Q: The target is an Asp23/Gls24 family envelope stress response protein from Dialister, or possibly one domain of it: METVSQENDLGKVRLTDRVIAITARAAALTVPGIAGMGETFLQSLSSVMSDKDTDGVHVGFKDGAVEVDLYVCVRHGMRIPAVALKLQETVKEALSDSLGIRVSAVNVNVSQVIFDKDKAK

The starting design is a 65-residue minibinder: SDEDYRWFRAYFDEKGNPILTIGHIKEGNYLIVYRNGEEIEKIKVKSEEELEEKREEIAEKYLSQ

Co-folded model of the target and the binder:
């Protein structure tokens, strides 16, 4: 488990990759055009790491900043680049504003496109 | 036709401002470079191995500005 130390109140609170992933996932699901989360590579290798609150999110740390990998399902008919750009902006803002962390990258992987008759996971 | 986008990489500066996003289209193997929500380059890549090298080259070019 990797953490980013945050000196907010007493300098004792550490942000875990789980807290970051939960926040990122919640923000991602608010973006118009996102039908749901997809599987990360780690989830495909280990079902033990599956957690519906962090599904489709991987968090990495580099040079004191956070990099977030998102795996999403996009609704059919959406302009995928526009959805991805909004998704990246929304997630970066949520992490910065809510958790006070520095985000260096937000990566979006399009896992599948969902039609109206299909259900996202 | 809709293009088959596989992924997008967004980069932010240390103040949290967006610098650049690079998208990958599987059909034809293109990298699309976005700045301020606008496409500024479209680059055809010949192989999956060259894809990562070209992406890094593009990122270094624009992040050093």
């Amino acid at each position: 488990m990797e953490t980013v130390s945050q000196e907010n109140d007493l300098g004792k609170v550490r942000l875990t990759d789980r807290v970051i992933a939960i926040t990122a996932r919640a923000a991602a699901l608010t973006v118009p055009g996102i039908a749901g989360m997809g599987e990360t590579f780690l989830q495909s290798l280990s079902s033990v790491m599956s957690d519906k609150d962090t599904d489709g999110v991987h968090v990495g740390f580099k040079d004191g900043a956070v990099e977030v990998d998102l795996y999403v399902c996009v609704r059919h008919g959406m302009r995928i680049p526009a959805v991805a750009l909004k998704l990246q902006e929304t997630v970066k803002e949520a992490l910065s504003d809510s958790l006070g962390i520095r985000v260096s990258a937000v990566n979006v992987n399009v896992s599948q496109v969902i039609f109206d008759k299909d259900k996202a996971k | 036709s809709d293009e088959d986008y596989r992924w997008f990489r967004a980069y932010f500066d240390e103040k949290g401002n967006p610098i650049l996003t690079i998208g990958h289209i599987k059909e034809g193997n293109y990298l699309i470079v976005y700045r301020n929500g606008e496409e500024i380059e479209k680059i055809k890549v010949k192989s999956e191995e060259e894809l990562e090298e070209k992406r890094e080259e593009i990122a270094e070019k624009y992040l050093s500005q």

Where do they meet?

A: The target offers a strand, A105 to V110, the loop before it, R102 to S104, and a helical face made of I80, P81, A84, L85, Q88, E89 and K92. The binder's first strand pairs with the target, backbone to backbone: its R6, F8, A10 and F12 hydrogen-bond to target V110, V108, V106 and S104, respectively. All structures and binding outcomes here are computed, not measured.

Q: Each trial is compared with the reference, the best design so far. Binder loop residue E14 grazes target R102. Is E14->K predicted to enhance affinity, reduce it or be neutral?

A: Neutral, in the prediction, so the starting design remains the reference. K14 also only grazes R102, probably too lightly for the charge reversal to matter.

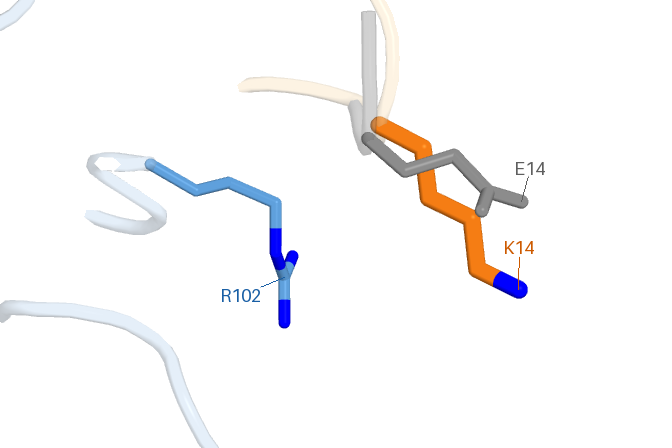
E14->K beside target R102, with the old side chain gray, the new one orange and the target's residues blue. Here and below, any dashes link polar atoms that lie close in one sampled model; the text goes by what most predictions agree on, which may be fewer bonds.

Q: A59, in the binder's helix, has no steady target contact. Is A59->K likely to hurt the interaction?

A: No, it is predicted to help, and it joins the reference. K59 makes no lasting contact either, though binder Y11 now rests against target A105. Any benefit is presumably indirect.

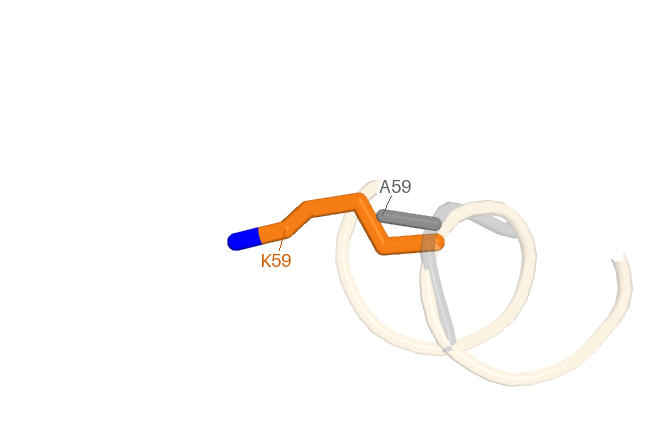
A59->K, with no target residue near enough to draw.

Q: Binder D2 brushes target H76, F8 lies against I80, P81 and A84, A10 against Q88, and F12 against K92 and S104 to V106. True or false: D2->S/F8->L/A10->I/F12->W would boost predicted affinity.

A: False; predicted affinity falls sharply, and the binder has no reliable placement. Resizing three side chains on the pairing strand may spoil the fit, but no single mutation can be blamed.

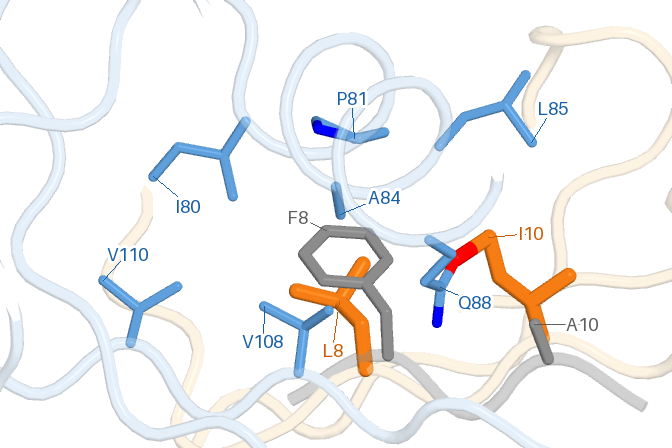
F8->L/A10->I among target I80, P81, A84, L85, Q88, V108 and V110.

Q: Binder A10 touches target Q88 and pairs with V106. How would you categorise A10->N?

A: As affinity-neutral in the model, so it is not kept. N10 retains those contacts and adds a hydrogen bond to the V106 backbone, while binder F8 and F12 gain packing. However, binder F8 and T21 lose their hydrogen bonds to Q88, and Y34 leaves target P81. The gains and losses may cancel.

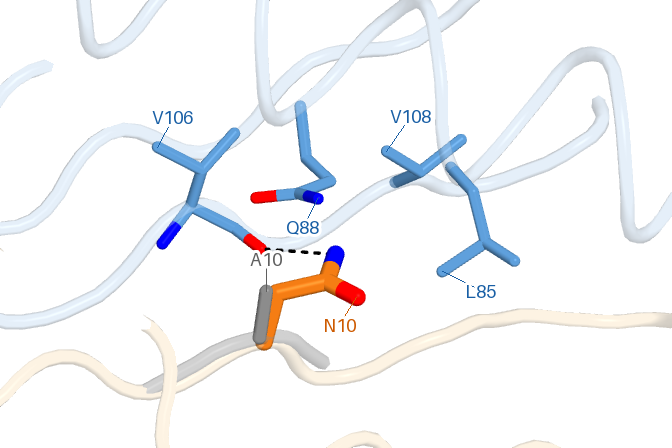
A10->N with target L85, Q88, V106 and V108.

Q: Binder P18 sits in a loop without a stable target contact. Would P18->R be expected to harm binding?

A: No, predicted binding improves, and this becomes the reference. R18 forms a salt bridge with target E89, packs against L85, and hydrogen-bonds to Q88 and the L85 backbone, although binder F12 slips off target A105. Arginine's length and positive charge probably let the loop reach polar groups that proline cannot.

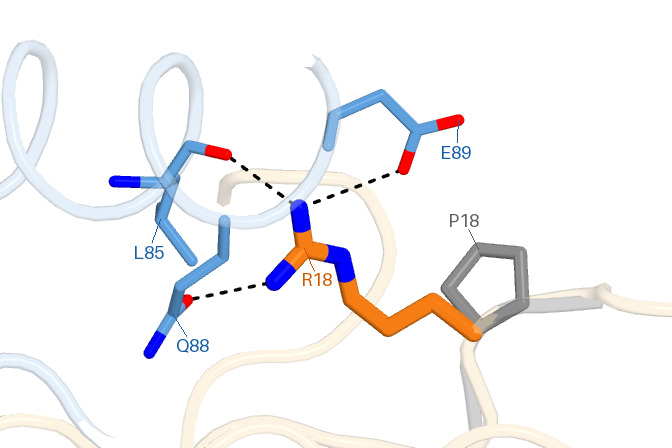
P18->R with target L85, Q88 and E89.

Q: Binder loop residue Y5 covers target I80 and P81. True or false: Y5->V would raise modelled affinity.

A: False; modelled affinity drops a long way. V5 still touches both, but binder F8 loses target I80, Y34 loses P81, and T21 loses its hydrogen bond to Q88. Valine seems too small to support the packing around this hydrophobic patch.

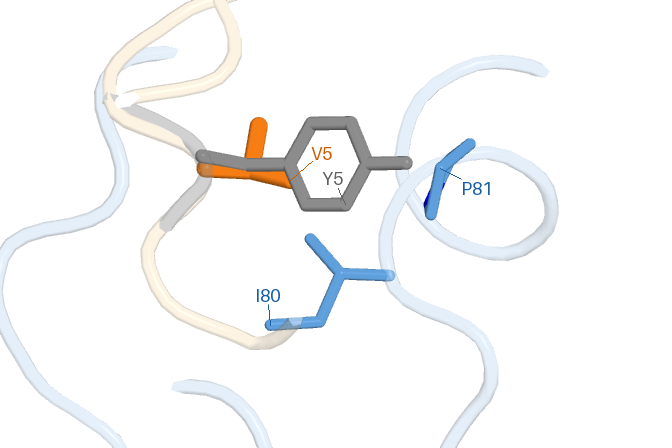
Y5->V beside target I80 and P81.

Q: And which category fits Y5->W, at the same patch?

A: Affinity-neutral, by prediction, so the reference is unchanged. W5 lies against target I80 and P81 as tyrosine does. Taken with valine, this suggests that the position needs a broad aromatic surface, which either residue supplies.

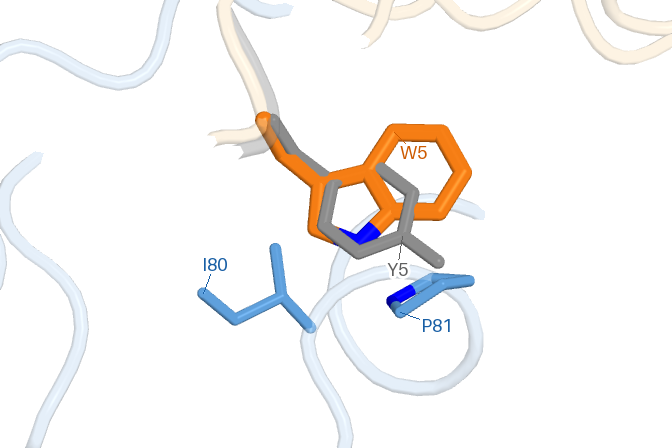
Y5->W beside target I80 and P81.

Q: Binder E27 is in a loop, with no persistent target contact. Is E27->G likely to hurt?

A: Yes, predicted binding weakens. G27 makes no steady contact either, and the hydrogen bond from binder T21 to target Q88 disappears. Glycine might loosen the loop, but the contacts give no clear explanation.

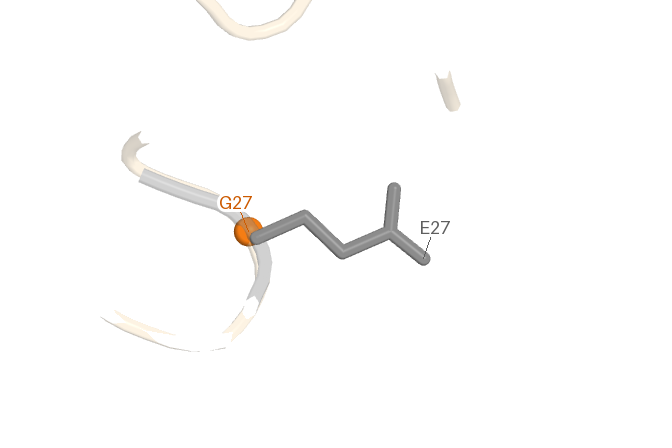
E27->G, with no target residue within drawing range.

Q: Binder D2 now grazes target I80, F8 covers I80, P81 and A84, F12 meets K92, S104 and V106, and loop residue V45 has no steady contact. True or false: D2->S/F8->R/F12->A/V45->I would boost computed affinity.

A: False; computed affinity is far lower, and no dependable bound arrangement emerges. Putting a charge on a hydrophobic patch while removing both phenyl rings is a plausible cause, though the effects cannot be separated.

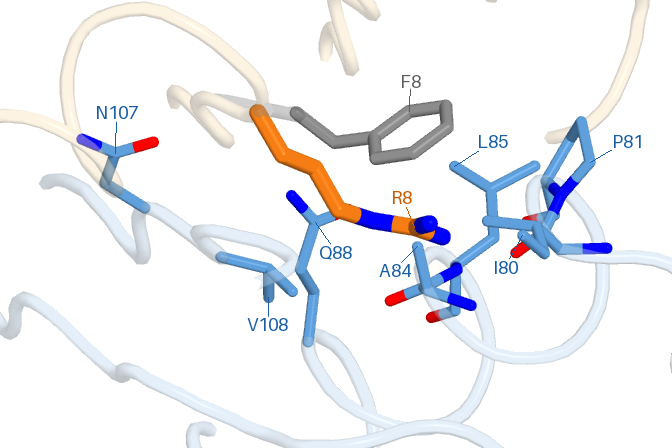
F8->R, laid onto the earlier design's pose, with target I80, P81, A84, L85, Q88, N107 and V108.

Q: G23, in the binder's second strand, makes no regular target contact. How does G23->A classify?

A: As neutral for predicted affinity, and it is not adopted. The added methyl group seems to be tolerated without engaging the target.

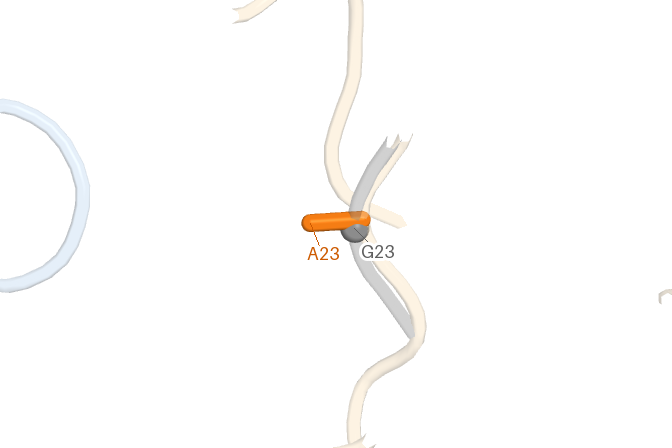
G23->A, with no target residue close enough to show.

Q: Binder loop residue D13 only skims target R102. Is D13->E likely to damage the interaction?

A: Yes, severely, according to the prediction, and the binder loses any well-defined placement. So faint a contact does not explain this. The charge is unchanged, so perhaps the shorter aspartate helps shape the binder's own loop.

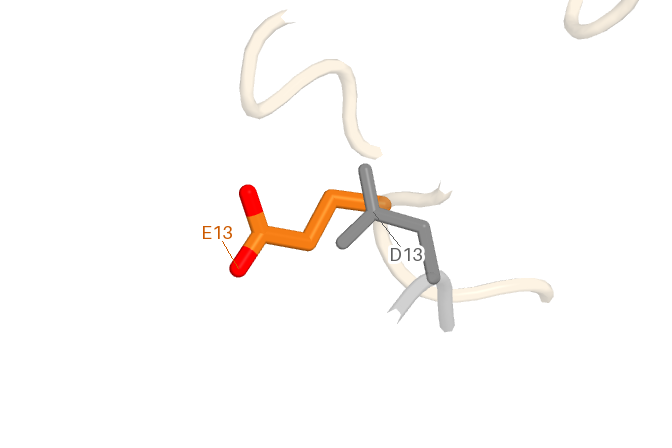
D13->E, with no target residue near enough to appear.

Q: Binder Y5 touches target I80 and P81, and Y34, in the third strand, touches P81. I19 in the binder's second strand and E49 in its helix lack steady contacts. True or false: Y5->W/I19->V/Y34->W/E49->K would increase predicted affinity.

A: True, predicted affinity rises, and all four enter the reference. W5 keeps I80 and P81, while V19, W34 and K49 have no lasting target contact, and binder T21 loses its hydrogen bond to target Q88. These contacts do not account for the gain. Since Y5->W alone is neutral, the other mutations or the combination probably matter.

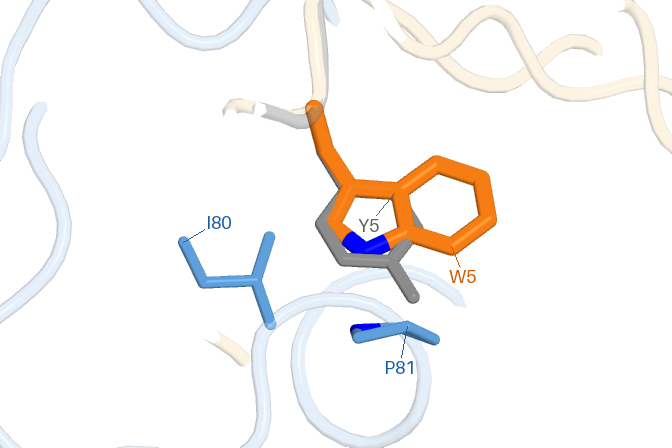
Y5->W, one of this trial's mutations, with target I80 and P81.

Q: Binder S1 has no steady partner, W7 rests on target N109, F8 on I80, P81 and A84, and A10 on Q88. Where does S1->M/W7->Y/F8->V/A10->Q fall?

A: It is predicted to be strongly affinity-reducing. Y7 and Q10 preserve the old contacts and the strand stays paired, but of its packing partners V8 keeps only A84. Binder E14 also leaves target R102, and R18 loses its hydrogen bond to Q88. The missing ring at position 8 is a likely contributor, though it is not tested alone.

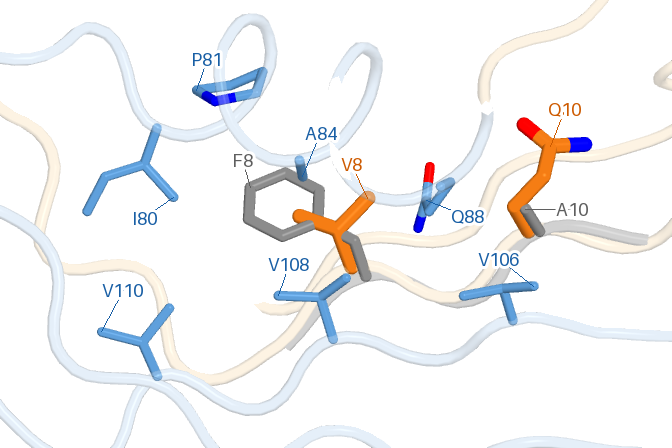
F8->V/A10->Q with target I80, P81, A84, Q88, V106, V108 and V110.

Q: R55, in the binder's helix, does not steadily engage the target. Would R55->F be likely to hurt?

A: No, the predicted interaction stays about the same, and the reference keeps R55. F55 finds no target surface to settle on, which probably explains why the ring adds nothing.

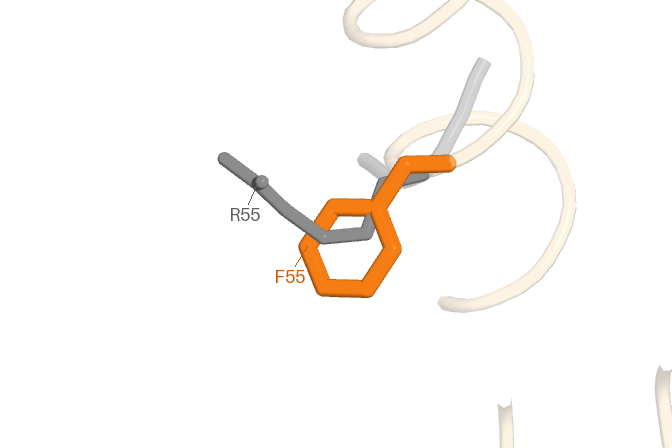
R55->F, with no target residue in drawing range.

Q: Binder E27 still lacks a stable contact. True or false: E27->G would boost the present reference's expected affinity.

A: False; expected affinity stays level, and E27 remains. G27 again has no steady partner. The bond from binder T21 to target Q88 is already absent, but losing it is not always costly, so it may not be why the two backgrounds respond differently.

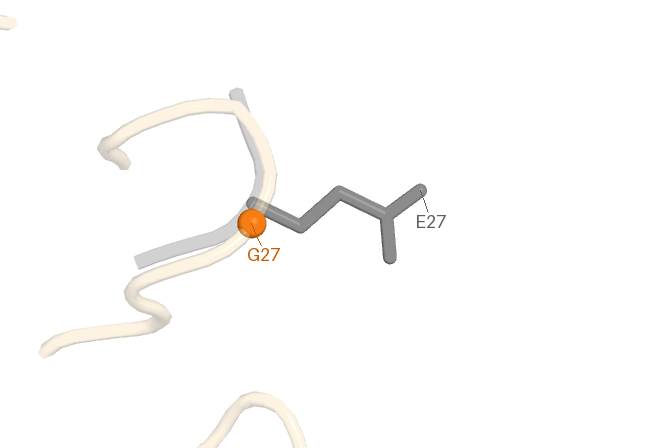
E27->G, again with no target residue near enough to draw.

Q: Binder F8 covers target I80, P81 and A84, E14 leans on R102, the G16 backbone bonds to K92, and R18 engages L85, Q88 and E89. How would you categorise F8->W/E14->S/G16->Y/R18->I?

A: As heavily affinity-reducing in the prediction, with no trustworthy pose. Isoleucine cannot form the salt bridge, tyrosine may strain a loop suited to glycine, and tryptophan may crowd the patch. Any of these could contribute.

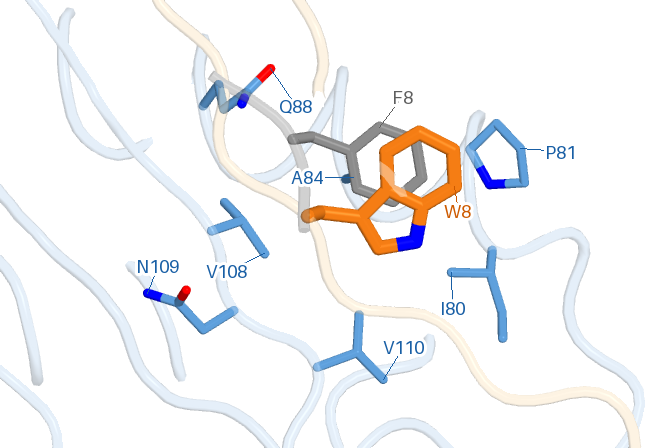
F8->W, laid onto the earlier design's pose, with target I80, P81, A84, Q88, V108, N109 and V110.

Q: Binder G23 still has no regular target contact. Is G23->A likely to hurt this reference?

A: No, modelled binding is again about the same, and glycine stays. A23 gains no steady contact, so either small residue appears to fit.

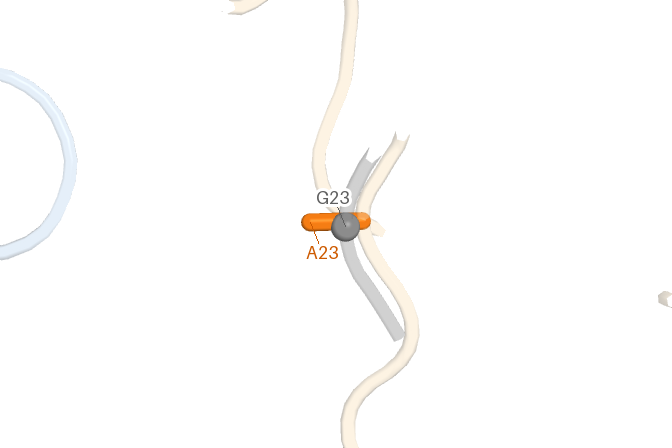
G23->A, again with no target residue close enough to show.

Q: I25, in the binder's second strand, has no persistent target contact. True or false: I25->T would improve predicted affinity.

A: False; predicted affinity goes down. T25 grazes target P81, while binder W5 loses both I80 and P81, and R18 loses its bond to the L85 backbone. New packing, including binder R6 on target I80 and W34 on L85, apparently fails to compensate. Isoleucine may help hold the contacting residues in place.

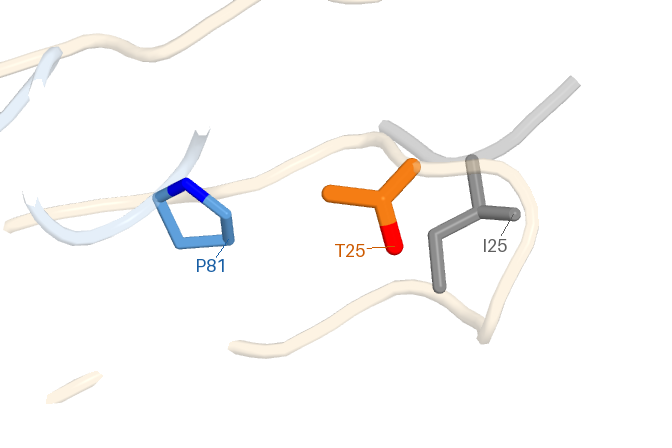
I25->T near target P81.

Q: Which design is best overall?

A: The one carrying Y5->W/P18->R/I19->V/Y34->W/E49->K/A59->K. It has a confidently modelled interface and is predicted to bind far better than the start: SDEDWRWFRAYFDEKGNRVLTIGHIKEGNYLIVWRNGEEIEKIKVKSEKELEEKREEIKEKYLSQ

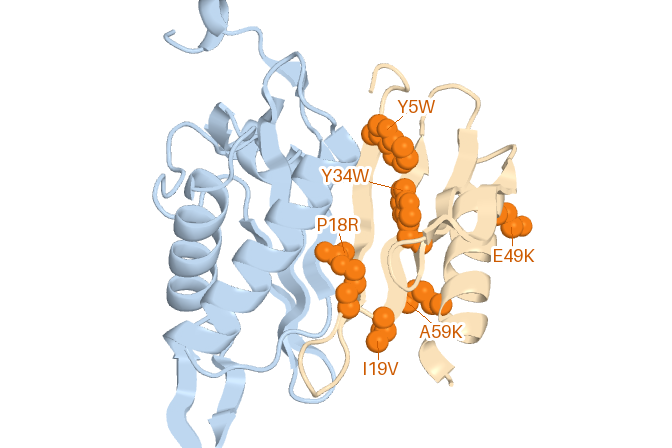
The final complex, with the target pale blue, the binder pale orange and side chains that differ from the start as orange spheres.

Q: What does this target want from a binder?

A: The predictions favor a strand whose positions 6, 8, 10 and 12 pair with the target backbone from V110 to S104, while binder W7, R9 and Y11 rest on target N109, N107 and A105. They favor aromatic cover for target I80 and P81, from tyrosine or tryptophan at binder position 5 together with F8, and they place F12 against target K92. Alanine or asparagine serves at position 10, and arginine at 18 reaches target L85, Q88 and E89.

In the binder, they argue against valine at 5, glutamate at 13 and threonine at 25, even though D13 and I25 have little or no target contact. They also favor keeping F8, F12 and G16, whose backbone bonds to target K92, although the evidence for those three comes only from combined mutations.